An aspartate, a lone charge among the hydrophobic residues of a short strand, marked the binding site on ribonuclease VapC from the Terrabacteria group. A 65-residue minibinder was modelled against it. Every structure and outcome here came from computation, and none was measured experimentally.

Target sequence: MTDAQQAPTAFVDASAIVALVDRNDRSHDAAVAAYRGLQEAGYRLFTTNLVLAEVVQLLNDGTGAEVARQFLRDQHLAVYHATEEDEARAVAMVMTSRSTRGLSYTDAVSLVVMEKLGVADAFVVDTTFLAEAN

Starting binder: MEKKLNRFFIAIDEEGNPRLYVNEVSEEEFYSFVKRLGKSPYFKEVAEEALKAYENGDLEEIVIQ

This is the structural model for those sequences.
Amino acid sequence: MTDAQQAPTAFVDASAIVALVDRNDRSHDAAVAAYRGLQEAGYRLFTTNLVLAEVVQLLNDGTGAEVARQFLRDQHLAVYHATEEDEARAVAMVMTSRSTRGLSYTDAVSLVVMEKLGVADAFVVDTTFLAEAN
Amino acid sequence: MEKKLNRFFIAIDEEGNPRLYVNEVSEEEFYSFVKRLGKSPYFKEVAEEALKAYENGDLEEIVIQ
Repeated sequence: MTDAQQAPTAFVDASAIVALVDRNDRSHDAAVAAYRGLQEAGYRLFTTNLVLAEVVQLLNDGTGAEVARQFLRDQHLAVYHATEEDEARAVAMVMTSRSTRGLSYTDAVSLVVMEKLGVADAFVVDTTFLAEAN
Repeated sequence: MEKKLNRFFIAIDEEGNPRLYVNEVSEEEFYSFVKRLGKSPYFKEVAEEALKAYENGDLEEIVIQ
């Protein structure tokens, strides 16, 4: 029985996680429905340690520190911990990016990790990550 | 010189609707994407409409809903 080893995998960015966690987020209900849809489709969902750090900062700055603490206590996404090699590749990507806004380091790491792991699918709420990937 | 990566994005727009964004991908890769999403009732209809648009040659980059 090896079918579980071939389950589809998707990366989840910070915008999607904030929408899932913060009940007052304008996209909360839609994010929950889409997250449930991905689970129904059999997806394994993951994020990175850098994305977690960004989510905590966003929650602290917007919703509040108690929600950020609750997120850390309760979050159940698989977390990929970026290696020194992943970070070096992300730095190179930032340095060569033509984005006028500048590719963020967190997003660069996410792209490097997706490529390394062979993950093509991403769940996002804000299209900023999509624009940076192109 | 930036290199486009083959990726599938499952996004929520400002109106709360799911949207699917794809870069340039092979027909096999796109068909696989539609099939894996279509296992969910939530995504089934939008995935099927995306496949029909792709097969008709209507989009080079598919943006749905």

The binder's first strand paired with the target's backbone from Ala120 to Val124, while binder Arg36 formed a salt bridge with that aspartate, Asp121. Binder Tyr42 and Phe43 lay against a target helix. Each variant was made from the running best, initially this design. Below, residues belong to the binder unless identified as the target's.

## Variant 1

With E14K/K39E, predicted affinity fell sharply. Glu14 had made a backbone hydrogen bond to target Arg26, and Lys39 had rested on target Ala41. No reliable pose emerged, but either charge reversal might have caused repulsion, near target Arg26 or Glu40 respectively.

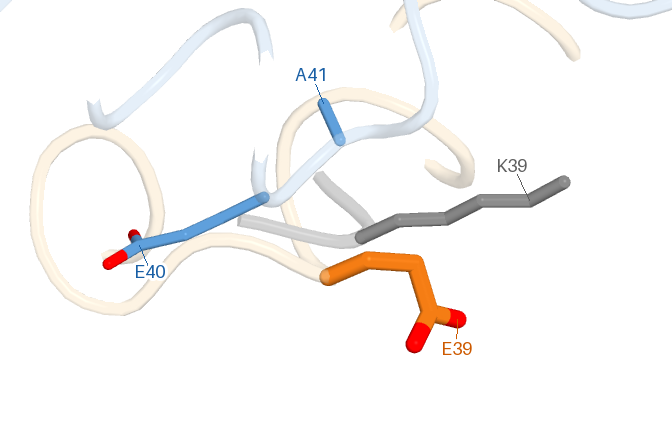
K39E is shown with the old side chain gray, the new one orange, and target Glu40 and Ala41 blue. Dashes in these pictures mark polar contacts in a single prediction; the description keeps to bonds found in a majority of the models.

## Variant 2

I10V/F43S scored far below the start and could not be placed confidently. Ile10 had paired with target Ala122 and Val124, while Phe43 had covered target Ala34, Gly37 and Leu38. A small, polar serine probably left that hydrophobic patch uncovered.

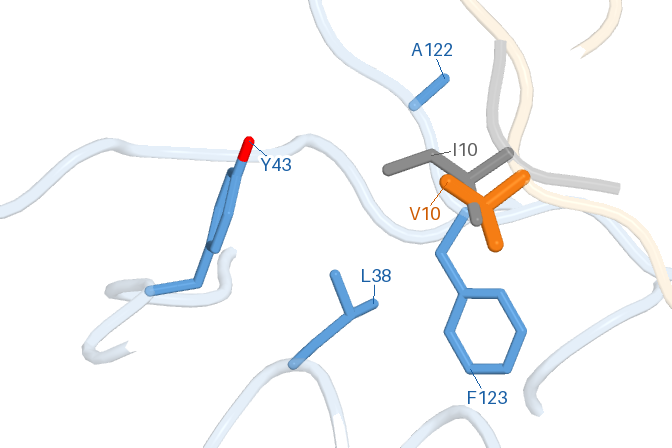
I10V is shown with target Leu38, Tyr43, Ala122 and Phe123.

## Variant 3

F8W/I10W/Y42L brought a large fall in predicted affinity and an uncertain pose. Phe8 and Ile10 had supplied strand-pairing hydrogen bonds, which bulky tryptophans may have disturbed. Leucine also removed the ring lying on target Ala33, Ala34 and Gly37.

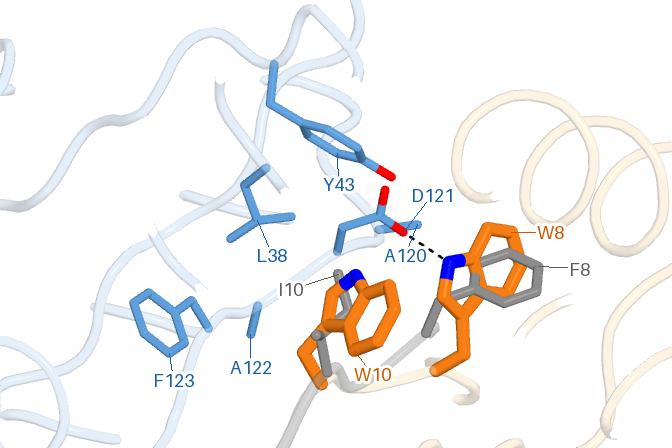
I10W and F8W appear beside target Leu38, Tyr43 and Ala120 through Phe123.

## Variant 4

For I10M/F43A, the score was far below the running best. No dependable model resulted, but alanine seemed too short to replace Phe43 against the target helix, and flexible methionine may have supported the strand less well than isoleucine.

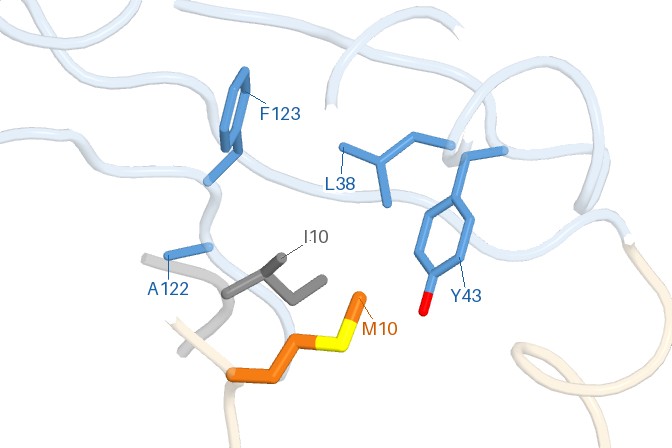
I10M is laid onto the earlier pose, near target Leu38, Tyr43 and Phe123.

## Variant 5

Predicted affinity fell steeply with N6H/I10M/Y42I, and the geometry was unresolved. Asn6 had only grazed target Ala120, so losing the strand's isoleucine or the helix-facing ring of Tyr42 seemed the likelier cause.

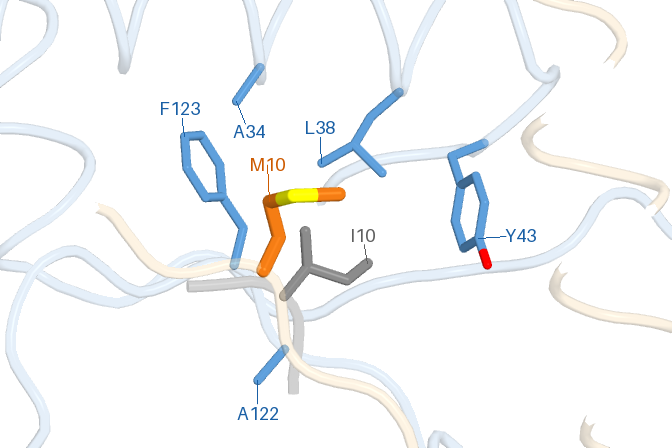
I10M appears with target Ala34, Leu38, Tyr43 and Phe123.

## Variant 6

F8Y/E14D/R36F scored far below the start, without a trustworthy pose. Besides its salt bridge, Arg36 had touched target Pro8 and hydrogen-bonded to target Tyr43. Phenylalanine could supply neither polar interaction, a plausible cost, although the other replacements may have contributed.

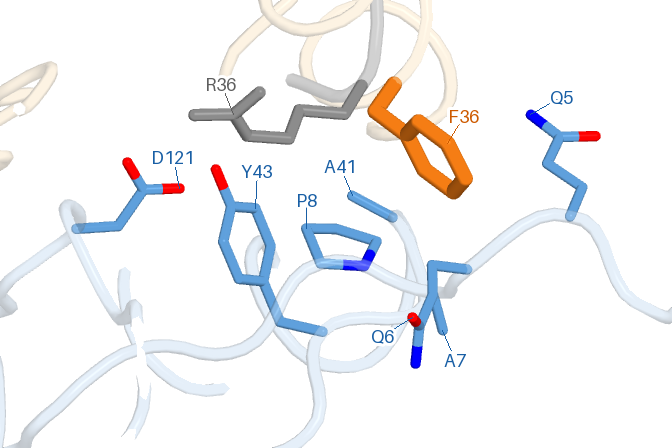
R36F is shown among target Pro8, Ala41, Tyr43 and Asp121.

## Variant 7

Under E2S/Y21R, predicted affinity fell and the binder's placement became doubtful. Glu2 had made no lasting contact, whereas Tyr21 had leaned on target Leu130, a nonpolar partner probably less suited to charged arginine.

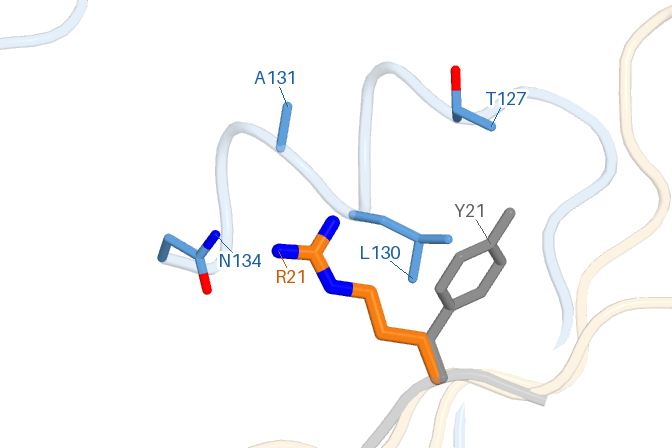
Y21R appears beside target Thr127, Leu130 and Asn134.

## Variant 8

With N6G/A11S, predicted affinity rose sharply. Ala11 had scarcely reached target Val124, but serine sat against it and hydrogen-bonded to the backbone of target Val124 and Val125. Position 6 still only brushed target Ala120. Elsewhere, Ile10 gained contact with target Leu38, while Glu14 lost its bond to target Arg26 and Leu37 its contact with target Tyr43.

A small hydroxyl able to satisfy backbone groups at close quarters offered the likeliest explanation, though serine was not tested alone. Both replacements were carried forward in the new running best.

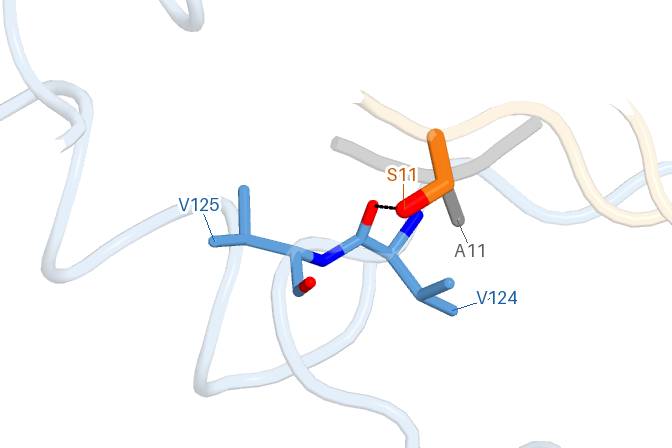
A11S is shown with target Val124 and Val125.

## Variant 9

G38L/N56A scored about level with the running best and was not kept. Neither position engaged the target steadily, before or after, which probably explained the tolerance. Ile10 picked up target Tyr43, while Phe33 lost target Asp121.

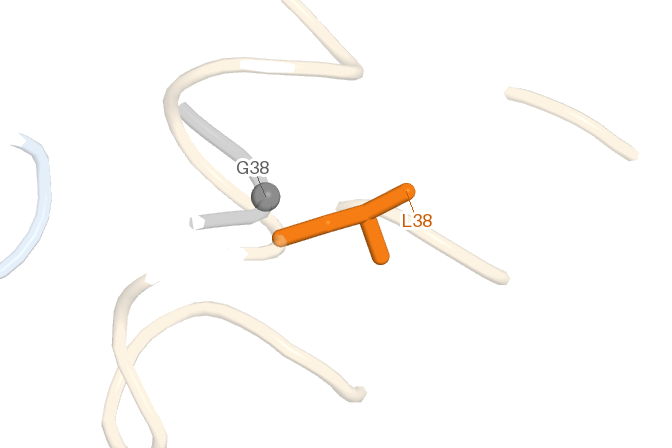
G38L is shown with no target residue close enough to draw.

## Variant 10

K4N/F8P/F9I left predicted affinity essentially unchanged. Pro8, lacking an amide hydrogen, kept the backbone bond to target Ala122 but not to Ala120. Ile9 touched target Val124 instead of the broad patch beneath Phe9, and positions 4 and 23 lost interactions with target Asn134. The binder shifted, however, bringing Met1 to target Phe11 and Asp107, and Leu5 to target Leu111, perhaps in compensation. The variant was set aside.

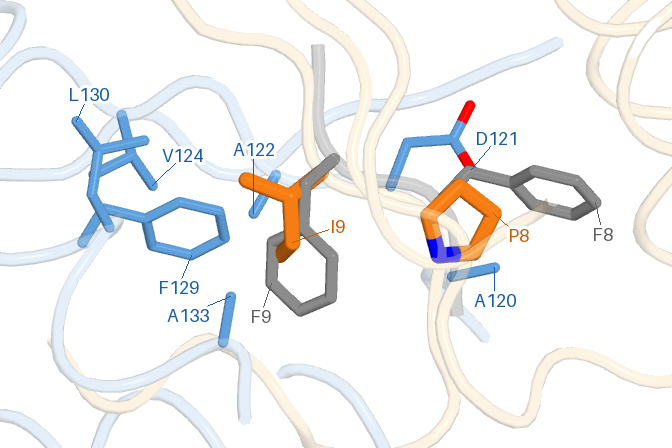
F9I and F8P appear with target Ala120, Ala122, Val124, Phe129 and Leu130.

## Variant 11

K4A/I10F scored far below the running best. Phe10 retained its backbone bonds and added contacts with target Tyr43 and Phe123. Yet Phe8 lost its bond to target Ala120, Phe33 left target Asp121, and position 4 left target Asn134. The larger ring may have gained its packing at its neighbours' expense.

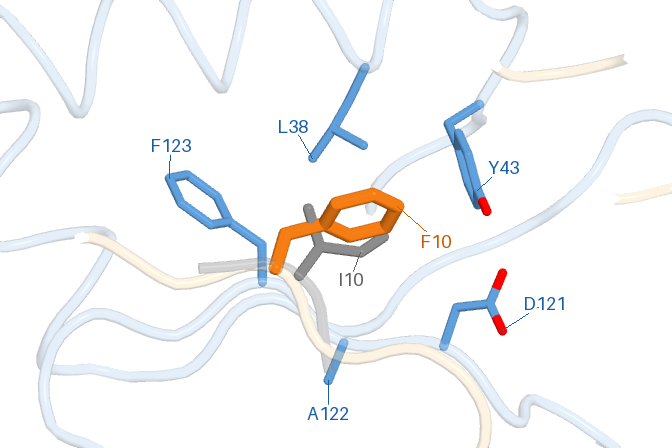
I10F is shown among target Leu38, Tyr43 and Phe123.

## Variant 12

I10D/N23S caused a steep fall in predicted affinity, leaving no credible pose. Aspartate would have put a charge where Ile10 met target Leu38, and serine was perhaps too short to preserve Asn23's hydrogen bond to target Asn134.

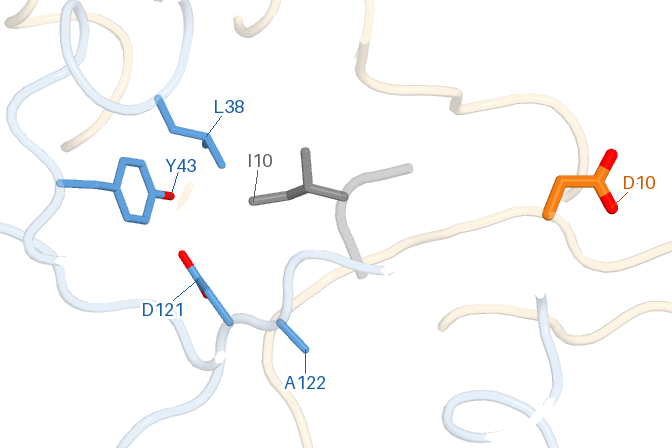
I10D is laid onto the earlier pose, beside target Leu38, Tyr43 and Asp121.

## Variant 13

With S11W/N23S, the design scored far below the running best. Trp11 spread over target Val124, Thr127 and Leu130 but gave up serine's hydrogen bonds, while Ser23 hardly reached target Asn134. Extra nonpolar contact apparently did not repay the polar losses.

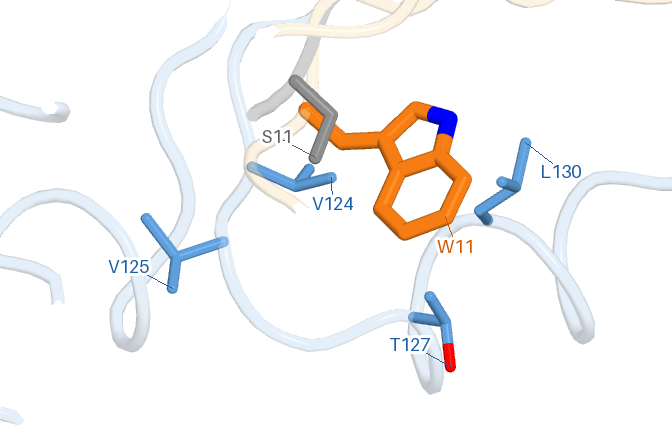
S11W appears with target Val124, Val125, Thr127 and Leu130.

## Variant 14

Predicted affinity rose with N23Q/F30L/Y42F. The longer Gln23 hydrogen-bonded to the backbone of target Leu130 instead of to target Asn134. Phe42 stayed on target Ala33 and Ala34 but left Gly37, and position 30 remained off the interface. Phe9 gained target Val124, Ile10 replaced Phe8 against target Asp121, and Ser40 lost its packing with target Glu40.

Glutamine's reach or phenylalanine's nonpolar ring may have helped, but no replacement was isolated. All three passed into the new running best.

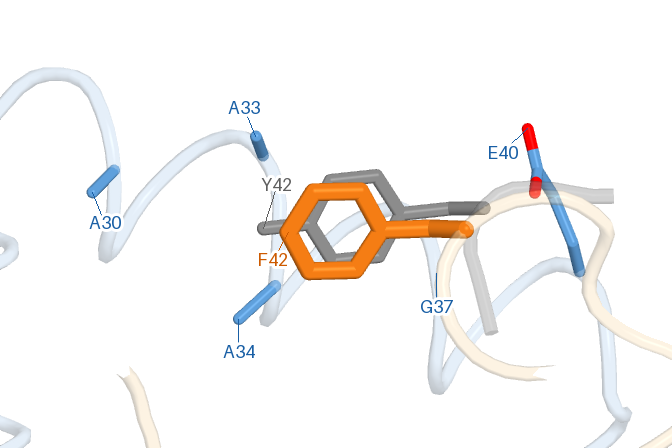
Y42F is shown beside target Ala33, Ala34, Gly37 and Glu40.

## Variant 15

K4G/Q23N/F43M scored far below that design, and its arrangement was uncertain. Lys4 had no stable contact by then, so suspicion fell on shortening Gln23, which had reached target Leu130, and on removing Phe43's flat ring from the target helix.

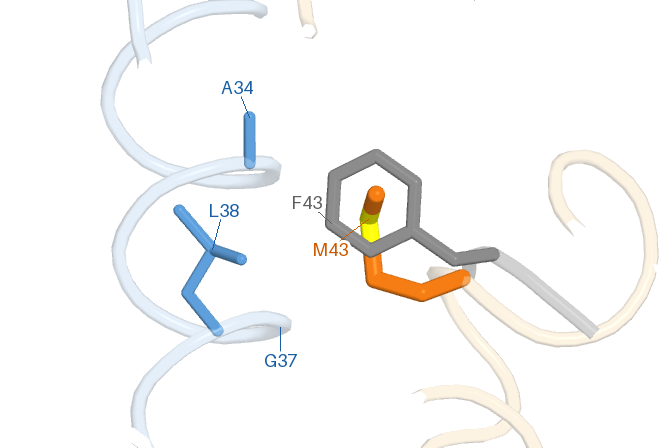
F43M appears with target Ala34, Gly37 and Leu38.

## Variant 16

After K4Y/I10F/I12M, predicted affinity fell heavily, with no reliable complex to inspect. Ile10 had contacted target Leu38 and Asp121, and Ile12 target Ala30 and Val125. Removing two beta-branched residues, a type that favors strands, may have loosened the pairing.

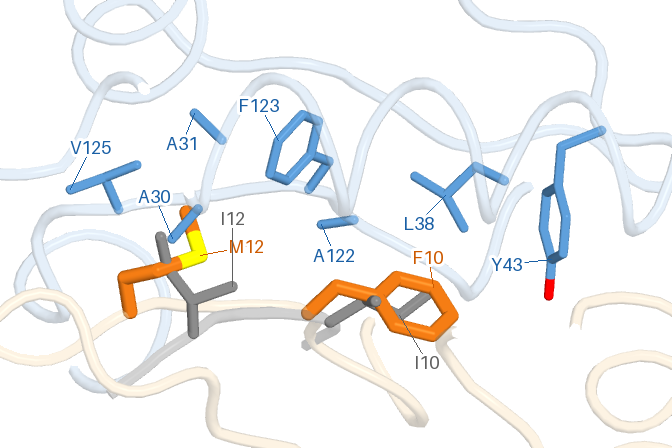
I10F and I12M are shown with target Ala30, Leu38, Phe123 and Val125.

## Variant 17

K4E/Y21N/F43L scored far below the running best and had no well-defined pose. It removed the rings covering target Leu130 and the patch around target Gly37. Smaller side chains probably covered these surfaces less well, even though leucine remained hydrophobic.

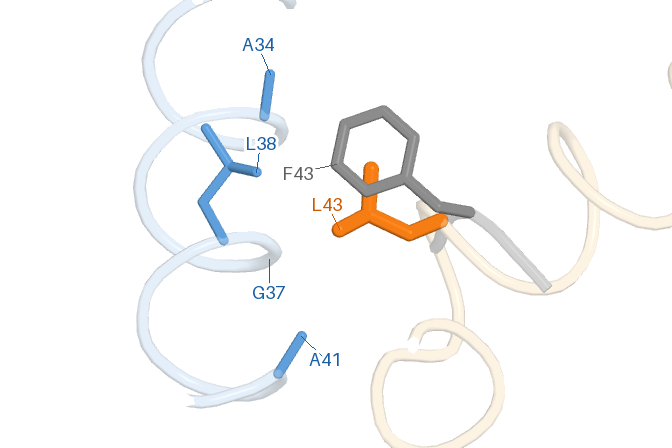
F43L appears beside target Ala34, Gly37, Leu38 and Ala41.

## Variant 18

Predicted affinity fell markedly for F9Y/I10A/F43M. The new contacts could not be established, but each replacement had a possible cost: a hydroxyl near target Phe129, less reach toward target Leu38, and no ring over target Gly37.

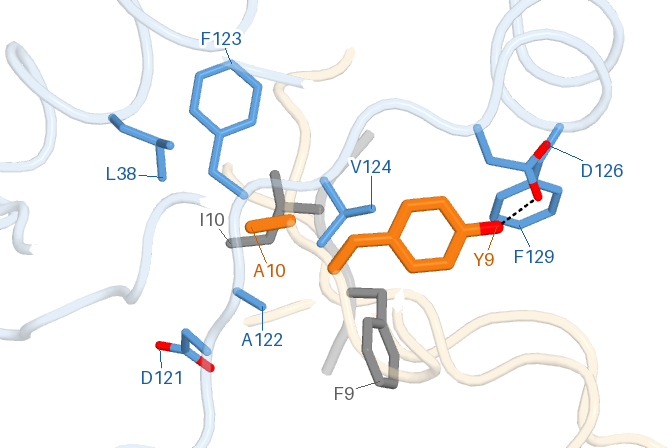
I10A and F9Y are shown with target Leu38, Ala122, Val124 and Phe129.

## Variant 19

I12V/G16F/L37Y scored far below the running best. Ile12 had rested on target Ala30 and Val125, Gly16 had skimmed that alanine, and Leu37 had again met target Tyr43. Crowding by the new rings was possible, but without a dependable pose the cause remained open.

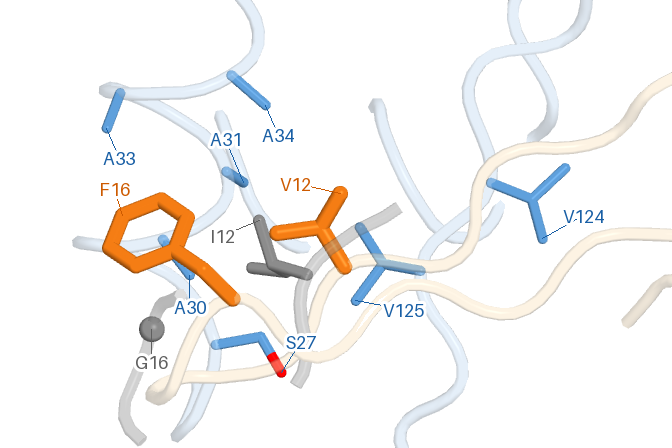
I12V and G16F appear with target Ser27, Ala30, Ala34 and Val125.

## The resulting design

Variant 14, carrying N6G/A11S/N23Q/F30L/Y42F, was best overall, scoring far above the start with a confidently predicted interface.

Final binder: MEKKLGRFFISIDEEGNPRLYVQEVSEEELYSFVKRLGKSPFFKEVAEEALKAYENGDLEEIVIQ

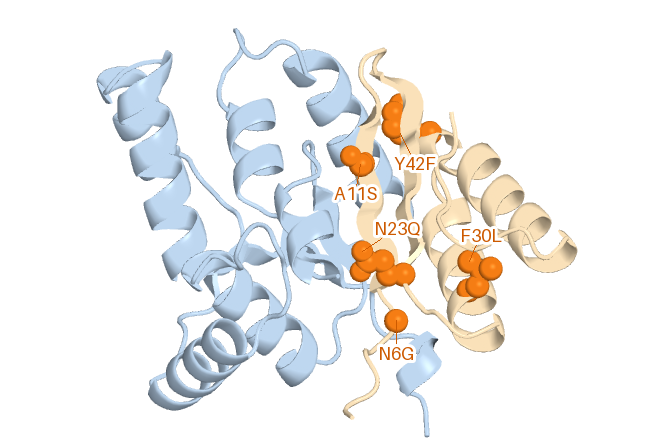
The final complex shows the target pale blue, the binder pale orange, and side chains differing from the start as orange spheres.

The predictions favored a binder strand paired with the target's through positions 8 and 10, with hydrophobic Phe9 over target Phe129 and Leu130, isoleucines at 10 and 12, and a small hydrogen-bonding serine at 11. Around it they favored aromatic rings at 21, 42 and 43, an amide at 23 able to reach the target, and Arg36 opposite target Asp121.

They argued against added bulk at 11, a short side chain at 23 and the paired charge reversals at 14 and 39. Above all, they favored keeping Ile10 and Phe43: every variant that replaced either scored far lower, although always with other replacements alongside.